Researcher: The target is bacterial L-fucose mutarotase, with this sequence: MPRLYYALDLRDDPAAIAEYEDWHRPGVVWPEVVASIRAAGIEDMEIFRTGNRLVMMVQVPDGYDAGSRRAADADNPRVQAWEGLMDRYQQRLPWARPGEKWVPMRGIFSLKEALAGSGTTPRSGGADG

The starting minibinder is: MDIYVYRSKKLDMVIFIPKDPDDPDLYKVFLFIKEGDKETYKEFFASREEAEKLLAYVKKNYP

Predicted structure:
């Protein structure tokens, strides 16, 4: 089950950050938004914060199509209202492409992949880090 | 009025979002109403006065 990671910032304002977190608490986040995530076939989703930086993990089935989700969200007035509310708190990353809010993150290290190669003798004897 | 969300069993929901958080003279309003099988969705701008009147109206008539 692939995991996708995204980054986004919040406005660097402690009150705005606190309100953003409050909107995502169980019983506060809109049921219609949660339903839209499930209808897209998303298996799990978590959002983490440090300072004003967010990281979102999305666990998806094989063959998941982010474009299909974007199209469905565009036609869902509840999702659009939620996105309008979230826009008050969110701040685009400087390298976001036009129309991007959550920016995909590139994986740069996998322990599983490193261990899968551990049975070969290094030619130079160098250590990788 | 800051950001405000009102929900009730007779009214689905109404959301008020200030266009400018530092100068809340204009609000984006999202209005969702259920009337039996009919669902109504409206999206419009309202002045602060209009938004406050609408909020008072829905609280009174859709408790």
């Amino acid at each position: 089950m692939p995991r996708l990671y995204y980054a986004l910032d919040l406005r660097d304002d402690p009150a705005a950050i606190a309100e953003y977190e409050d909107w995502h608490r169980p019983g506060v986040v809109w049921p219609e938004v949660v339903a839209s995530i499930r209808a897209a076939g998303i298996e799990d989703m978590e959002i983490f914060r440090t300072g004003n930086r967010l990281v979102m993990m999305v666990q998806v089935p094989d063959g998941y199509d982010a474009g299909s989700r974007r199209a469905a969200d565009a036609d869902n007035p509840r999702v659009q209202a939620w996105e309008g509310l979230m826009d008050r708190y969110q701040q685009r990353l400087p390298w976001a492409r036009p129309g991007e809010k959550w920016v995909p993150m590139r994986g740069i290290f996998s322990l599983k992949e490193a261990l899968a190669g551990s049975g070969t003798t290094p030619r130079s004897g160098g250590a990788d880090g | 009025m800051d950001i405000y969300v009102y929900r009730s069993k007779k009214l689905d929901m109404v959301i008020f979002i200030p266009k400018d958080p530092d100068d809340p003279d204009l609000y984006k309003v999202f209005l969702f109403i259920k009337e039996g099988d009919k669902e109504t969705y409206k999206e419009f701008f309202a002045s602060r006065e209009e938004a406050e009147k609408l909020l008072a109206y829905v609280k009174k008539n859709y408790p």

Modeller: All structures and binding effects here are computed predictions, not measurements.

Researcher: Does Phe32Arg leave the binder's affinity intact?

Modeller: No, predicted affinity drops sharply. The binder's Phe32, on its third strand, rests against target Pro77, Arg78 and Ala81, and the variant has no reliable bound position. Arginine probably suits this largely nonpolar patch poorly and may repel Arg78.

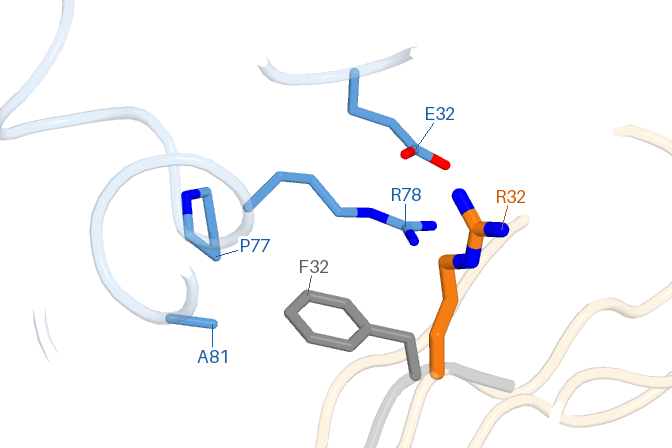
Phe32Arg near target Pro77, Arg78 and Ala81, with the old side chain gray, the new one orange and target residues blue. In every panel, a dashed line is a polar contact in that particular model; the text goes by what most predictions agree on, which may be fewer bonds.

Researcher: Does Arg7Tyr enhance affinity over the reference, our best design so far?

Modeller: No, predicted affinity is greatly diminished. Arg7, on the binder's first strand, forms a salt bridge with target Glu32, despite lying near target Arg78. Neutral tyrosine cannot supply that charge pairing, which may be why the complex becomes uncertain.

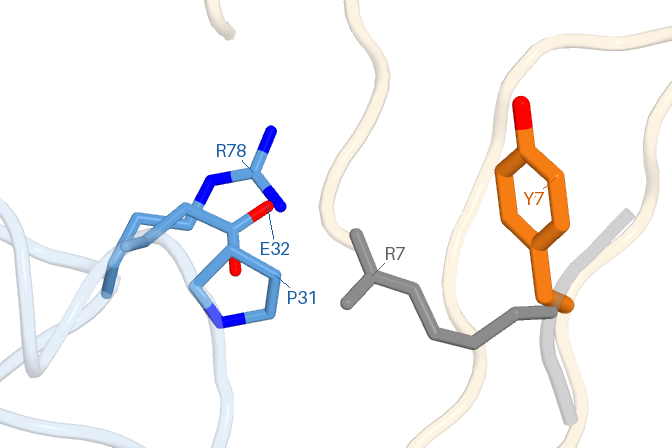
Arg7Tyr near target Pro31, Glu32 and Arg78.

Researcher: What is the binding consequence of Arg7His?

Modeller: Much reduced binding is predicted, again without a dependable arrangement. Histidine is shorter than arginine and mostly uncharged at neutral pH, so it is probably a poor partner for target Glu32.

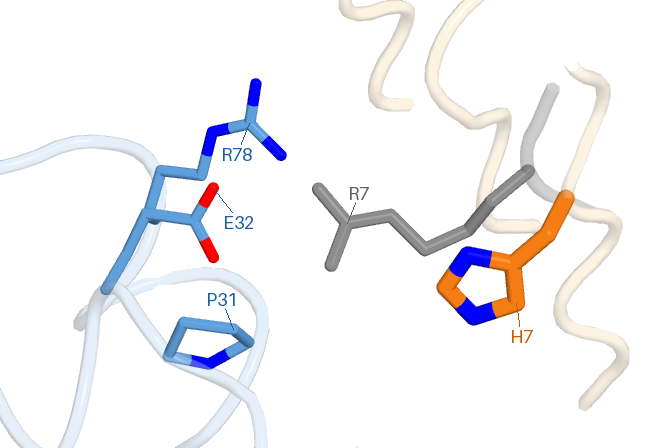
Arg7His with target Pro31, Glu32 and Arg78.

Researcher: Does Val5Trp strengthen binding?

Modeller: No, modelled binding gets weaker. The binder's Val5, also on the first strand, touches target Trp23. The variant cannot be placed with confidence, perhaps because tryptophan is too bulky here.

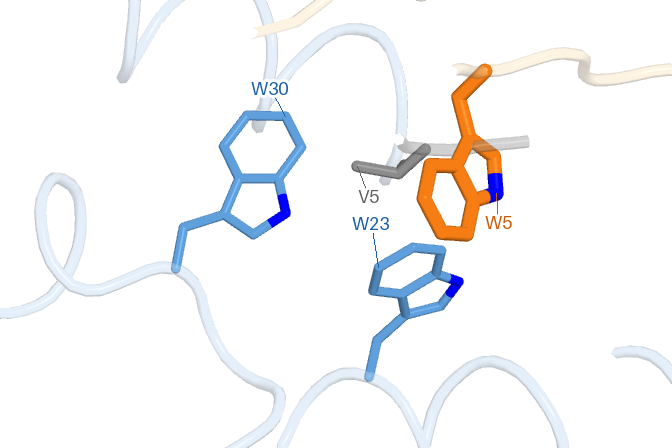
Val5Trp beside target Trp23 and Trp30.

Researcher: Does Arg7Phe/Asp20Glu weaken or strengthen the association?

Modeller: It is predicted to weaken it greatly, leaving no clear binding geometry. Phenylalanine removes the charge that pairs with target Glu32, while the binder's loop residue Asp20 only grazes target Arg88. Earlier steps make losing Arg7 the likelier cause, though this pair cannot separate the two.

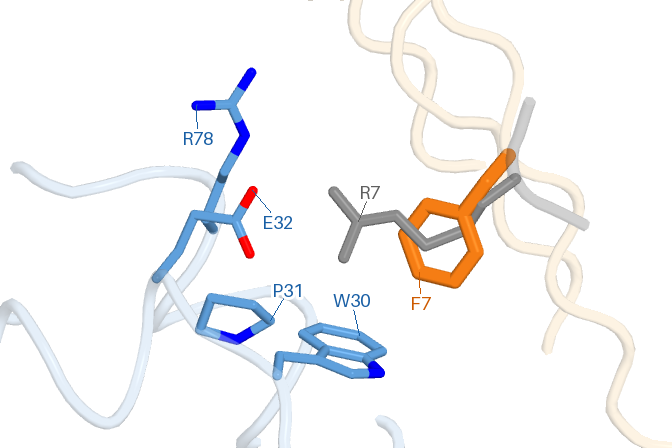
Arg7Phe near target Trp30, Glu32 and Arg78.

Researcher: Is affinity preserved with Ile15Lys?

Modeller: No, computed affinity falls steeply. Ile15, on the binder's second strand, lies against target Trp30. With lysine the placement is unresolved, plausibly because burying a charge in a hydrophobic contact is costly.

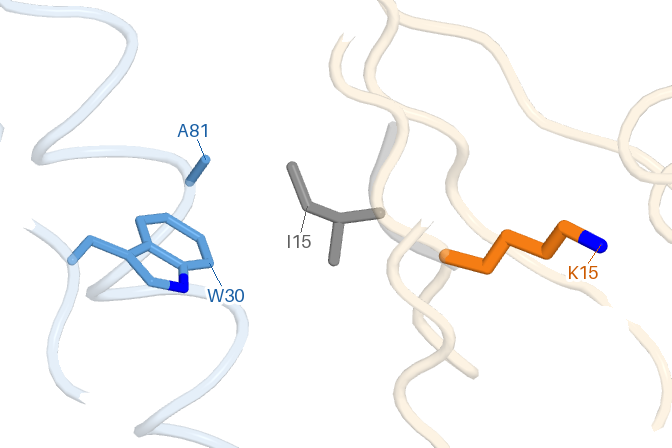
Ile15Lys near target Trp30 and Ala81.

Researcher: Does Val5Gln/Phe30Trp show enhanced affinity over the reference?

Modeller: Yes, predicted affinity is enhanced, and this becomes the reference. Where Val5 touched target Trp23, Gln5 contacts target Trp30 and hydrogen bonds to it. On the binder's third strand, Phe30 met only target Ala81, whereas the larger tryptophan also covers Pro77 and Gln80. The binder's Ile15 gains contact with target Leu85 too. Either substitution, or both, could be responsible.

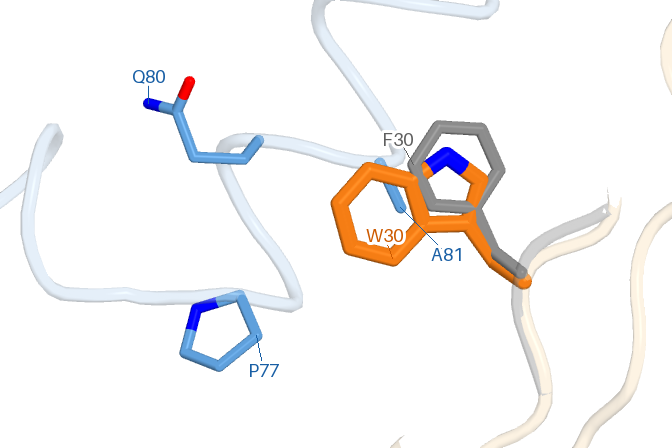
Phe30Trp against target Pro77, Gln80 and Ala81.

Researcher: How would you summarise the effect of Lys28Glu?

Modeller: Greatly reduced binding is expected, and the bound arrangement becomes uncertain. Lys28, on the binder's third strand, has no persistent target contact, so contacts do not explain the cost of this charge reversal.

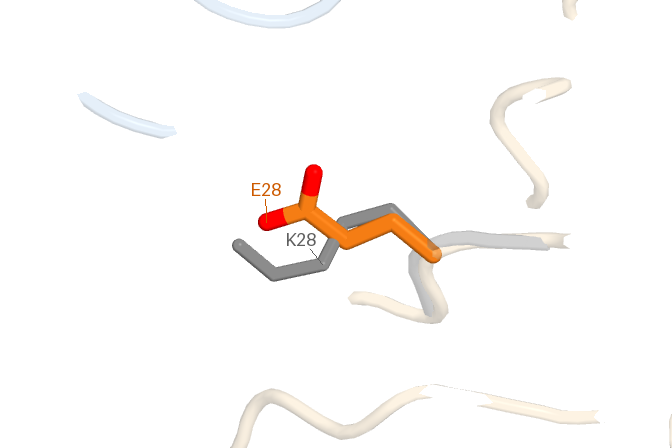
Lys28Glu, with no target residue close enough to draw.

Researcher: Does Ile17Arg make the binder hold more tightly?

Modeller: No, predicted binding gets weaker. Ile17, on the second strand, nestles against target Leu85 and Arg88, while arginine makes only a backbone hydrogen bond to Arg88. The binder's Asp12, Val14 and Lys19 gain contacts, but its Met13 and Ile15 leave target Trp30, and its Ile3 leaves target Tyr89. The lost hydrophobic packing seems to outweigh the gains.

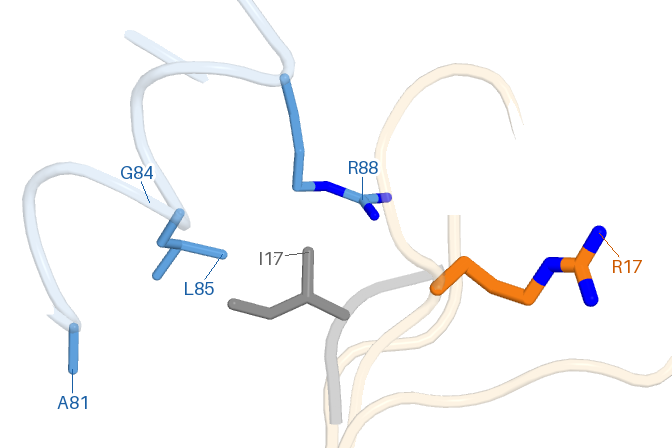
Ile17Arg near target Gly84, Leu85 and Arg88.

Researcher: Does Ala56Glu weaken or strengthen the association?

Modeller: It strengthens the modelled association and is carried into the reference. Position 56 lies in the binder's helix, and neither side chain steadily touches the target, so the contacts offer no explanation.

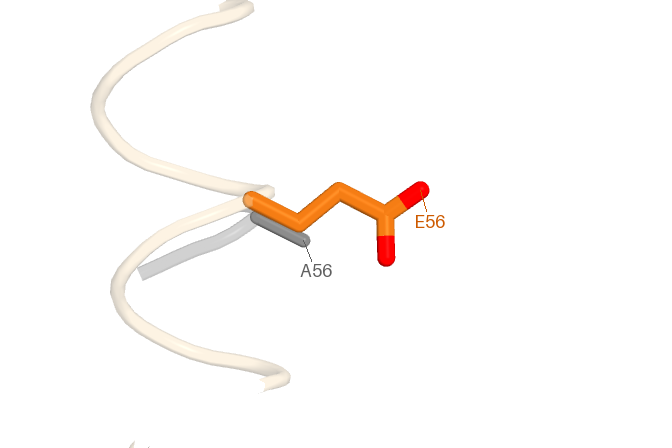
Ala56Glu, with no target residue within drawing range.

Researcher: Does Lys19Arg/Tyr41Phe leave affinity intact?

Modeller: No, predicted affinity drops sharply. The binder's loop position 19 has no steady contact with either side chain. Tyr41, on its fourth strand, touches target Pro77, but phenylalanine does not. The binder's Met1 and Trp30 gain contacts, yet its Ile15 and Ile17 lose target Leu85 and its Ile3 loses target Tyr89. That thinner packing may explain the drop, though neither substitution is isolated.

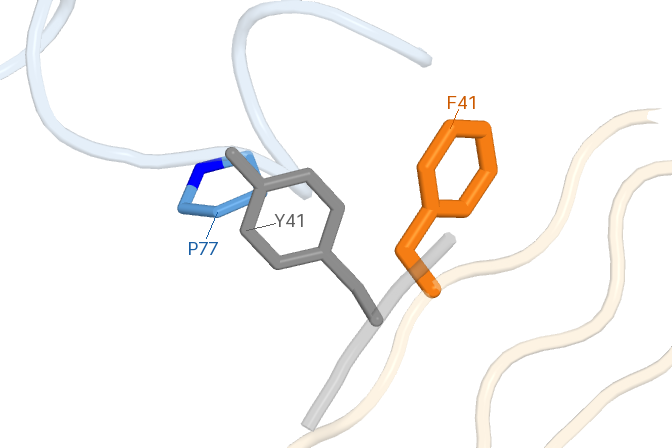
Tyr41Phe beside target Pro77.

Researcher: Does Ile15Lys enhance affinity over the present reference?

Modeller: No, computed affinity is again greatly diminished, with no trustworthy placement. The binder's Ile15 now touches both Trp30 and Leu85 of the target, which reinforces the inference that this spot needs a nonpolar side chain.

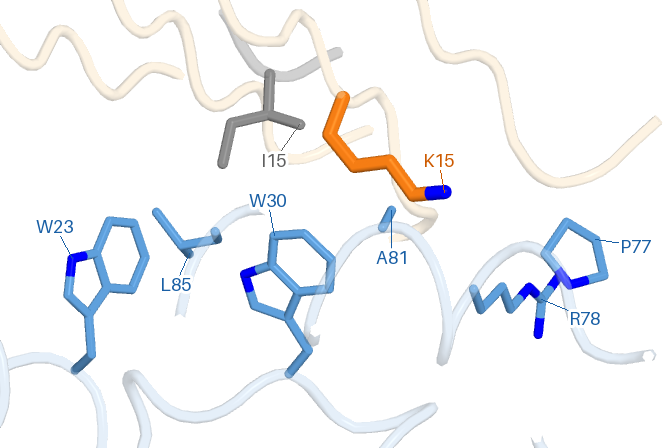
Ile15Lys among target Trp23, Trp30, Ala81 and Leu85.

Researcher: What does Tyr27Phe mean for binding?

Modeller: Enhanced binding is predicted, and the reference takes it on. Neither ring at this third-strand position steadily contacts the target. Elsewhere, the binder's Met1 gains a backbone hydrogen bond to target Glu19, its Pro21 meets target Arg11, and its Asp22 forms a salt bridge with that arginine. Removing the hydroxyl may act indirectly, letting the binder's loops settle differently.

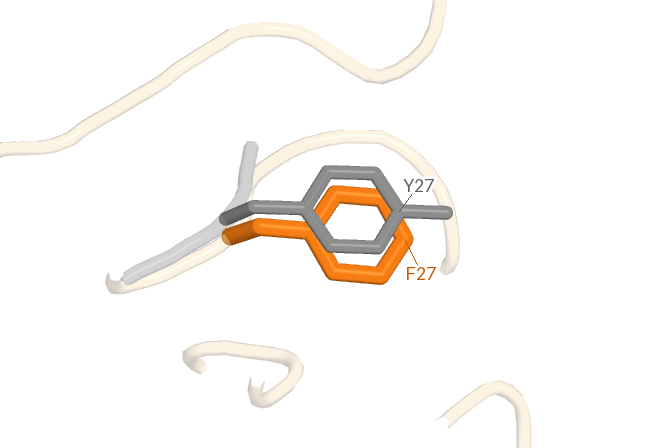
Tyr27Phe, with no target residue near enough to show.

Researcher: Does Asp12Glu/Lys34Arg strengthen binding?

Modeller: No, modelled binding gets far weaker. Asp12, on the binder's second strand, forms a salt bridge with target Arg78 while lying near the like-charged target Glu32. Lys34, on the third strand, has no lasting contact. Both substitutions conserve charge, yet the complex becomes uncertain, and this step cannot say which is responsible.

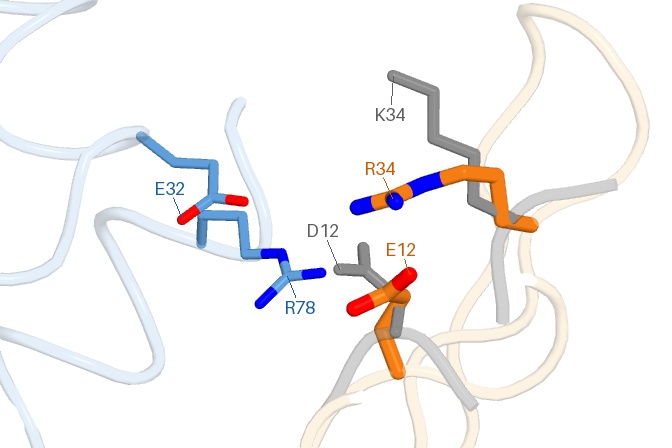
Asp12Glu/Lys34Arg with target Glu32 and Arg78.

Researcher: Does Met1Ile weaken or strengthen the association?

Modeller: Neither, as predicted binding is about the same, so the reference keeps Met1. At the binder's N-terminus, both residues touch target Arg88 and Tyr89 and make the backbone hydrogen bond to Glu19, so either hydrophobic side chain seems to serve. The binder's Ile17 also reaches target Gly84, and its Lys34 approaches the like-charged target Arg78.

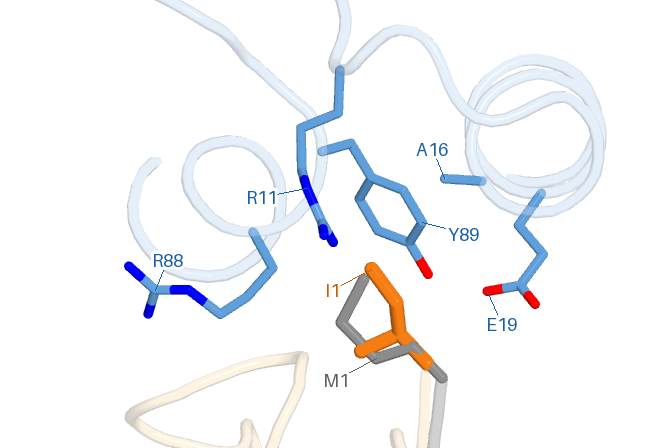
Met1Ile near target Glu19, Arg88 and Tyr89.

Researcher: Does affinity hold up with Asp12Glu/Phe44Leu?

Modeller: No, a large drop is predicted. The binder's Glu12 keeps the salt bridge to target Arg78 and stays near target Glu32, while position 44, on the fourth strand, makes no steady contact either way. However, the binder's Met1, Ile3 and Ile15 lose target Glu19, Trp23 and Leu85, respectively. Either substitution might be disturbing the wider fit.

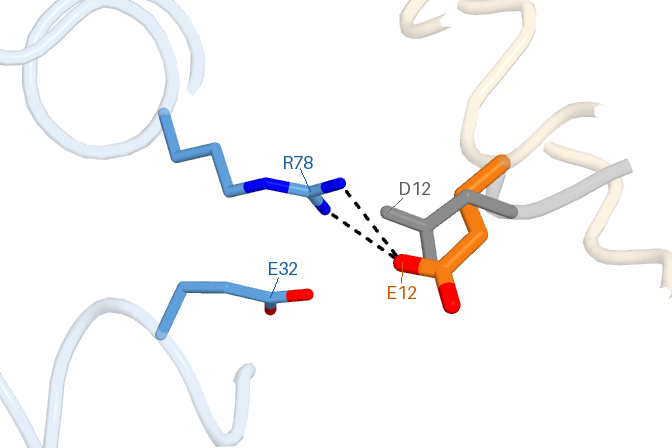
Asp12Glu between target Glu32 and Arg78.

Researcher: Does Asp12Glu alone enhance affinity over the reference?

Modeller: No, predicted affinity is greatly diminished. This time the binder's Glu12 has no steady contact. Its Ile3 gains target Arg88, but its Met1 loses target Glu19 and Arg88, and its Ile15 loses target Leu85. Every Glu12 variant fares badly, even with the salt bridge retained, so the extra methylene probably upsets how the binder sits.

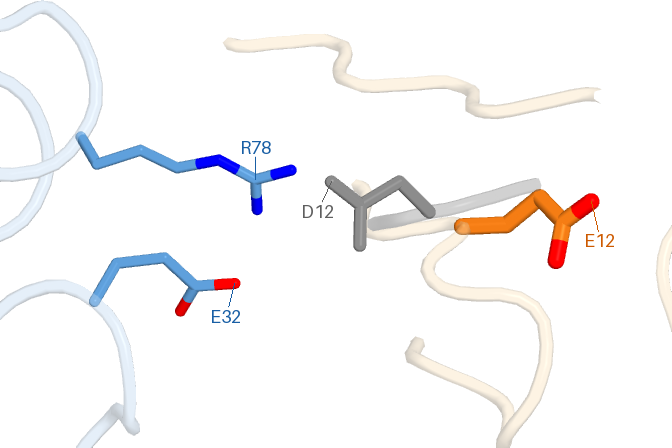
Asp12Glu as a single substitution, with target Glu32 and Arg78.

Researcher: Which design is best overall?

Modeller: The one carrying Val5Gln/Tyr27Phe/Phe30Trp/Ala56Glu, which is predicted to bind far better than the start and has a confidently modelled interface. Its sequence is: MDIYQYRSKKLDMVIFIPKDPDDPDLFKVWLFIKEGDKETYKEFFASREEAEKLLEYVKKNYP

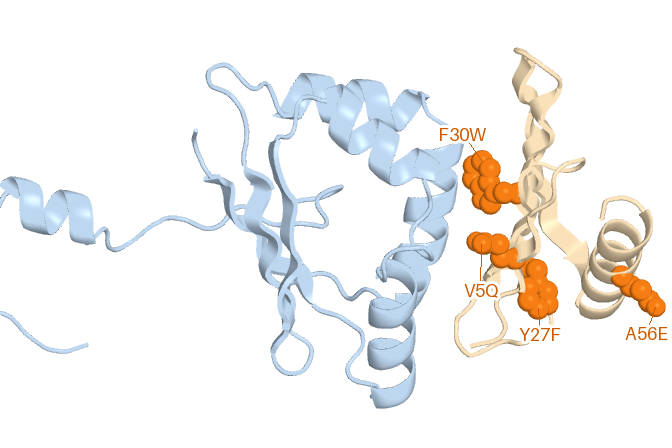
The final complex, with the target pale blue, the binder pale orange and side chains that differ from the start as orange spheres.

Researcher: What does this target want from a binder?

Modeller: The predictions favor a broad, largely nonpolar face. The binder's Met1, Ile3, Met13, Ile15 and Ile17 cover target Trp23, Trp30, Leu85, Arg88 and Tyr89, with isoleucine also tolerated at position 1. The binder's aromatic Trp30, Phe32 and Tyr41 cover the target helix around Pro77 and Ala81. Its Gln5, introduced together with its tryptophan, touches target Trp23 and hydrogen bonds to target Trp30.

They also favor precise charge pairs: binder Arg7 with target Glu32, the short binder Asp12 with target Arg78, and binder Asp22 with target Arg11. Away from direct contact, the binder's Phe27 and Glu56 are preferred, as is keeping Lys28.

The predictions argue against positive side chains at binder positions 15, 17 and 32, tryptophan at 5, rings in place of Arg7, and glutamate at 12 or 28.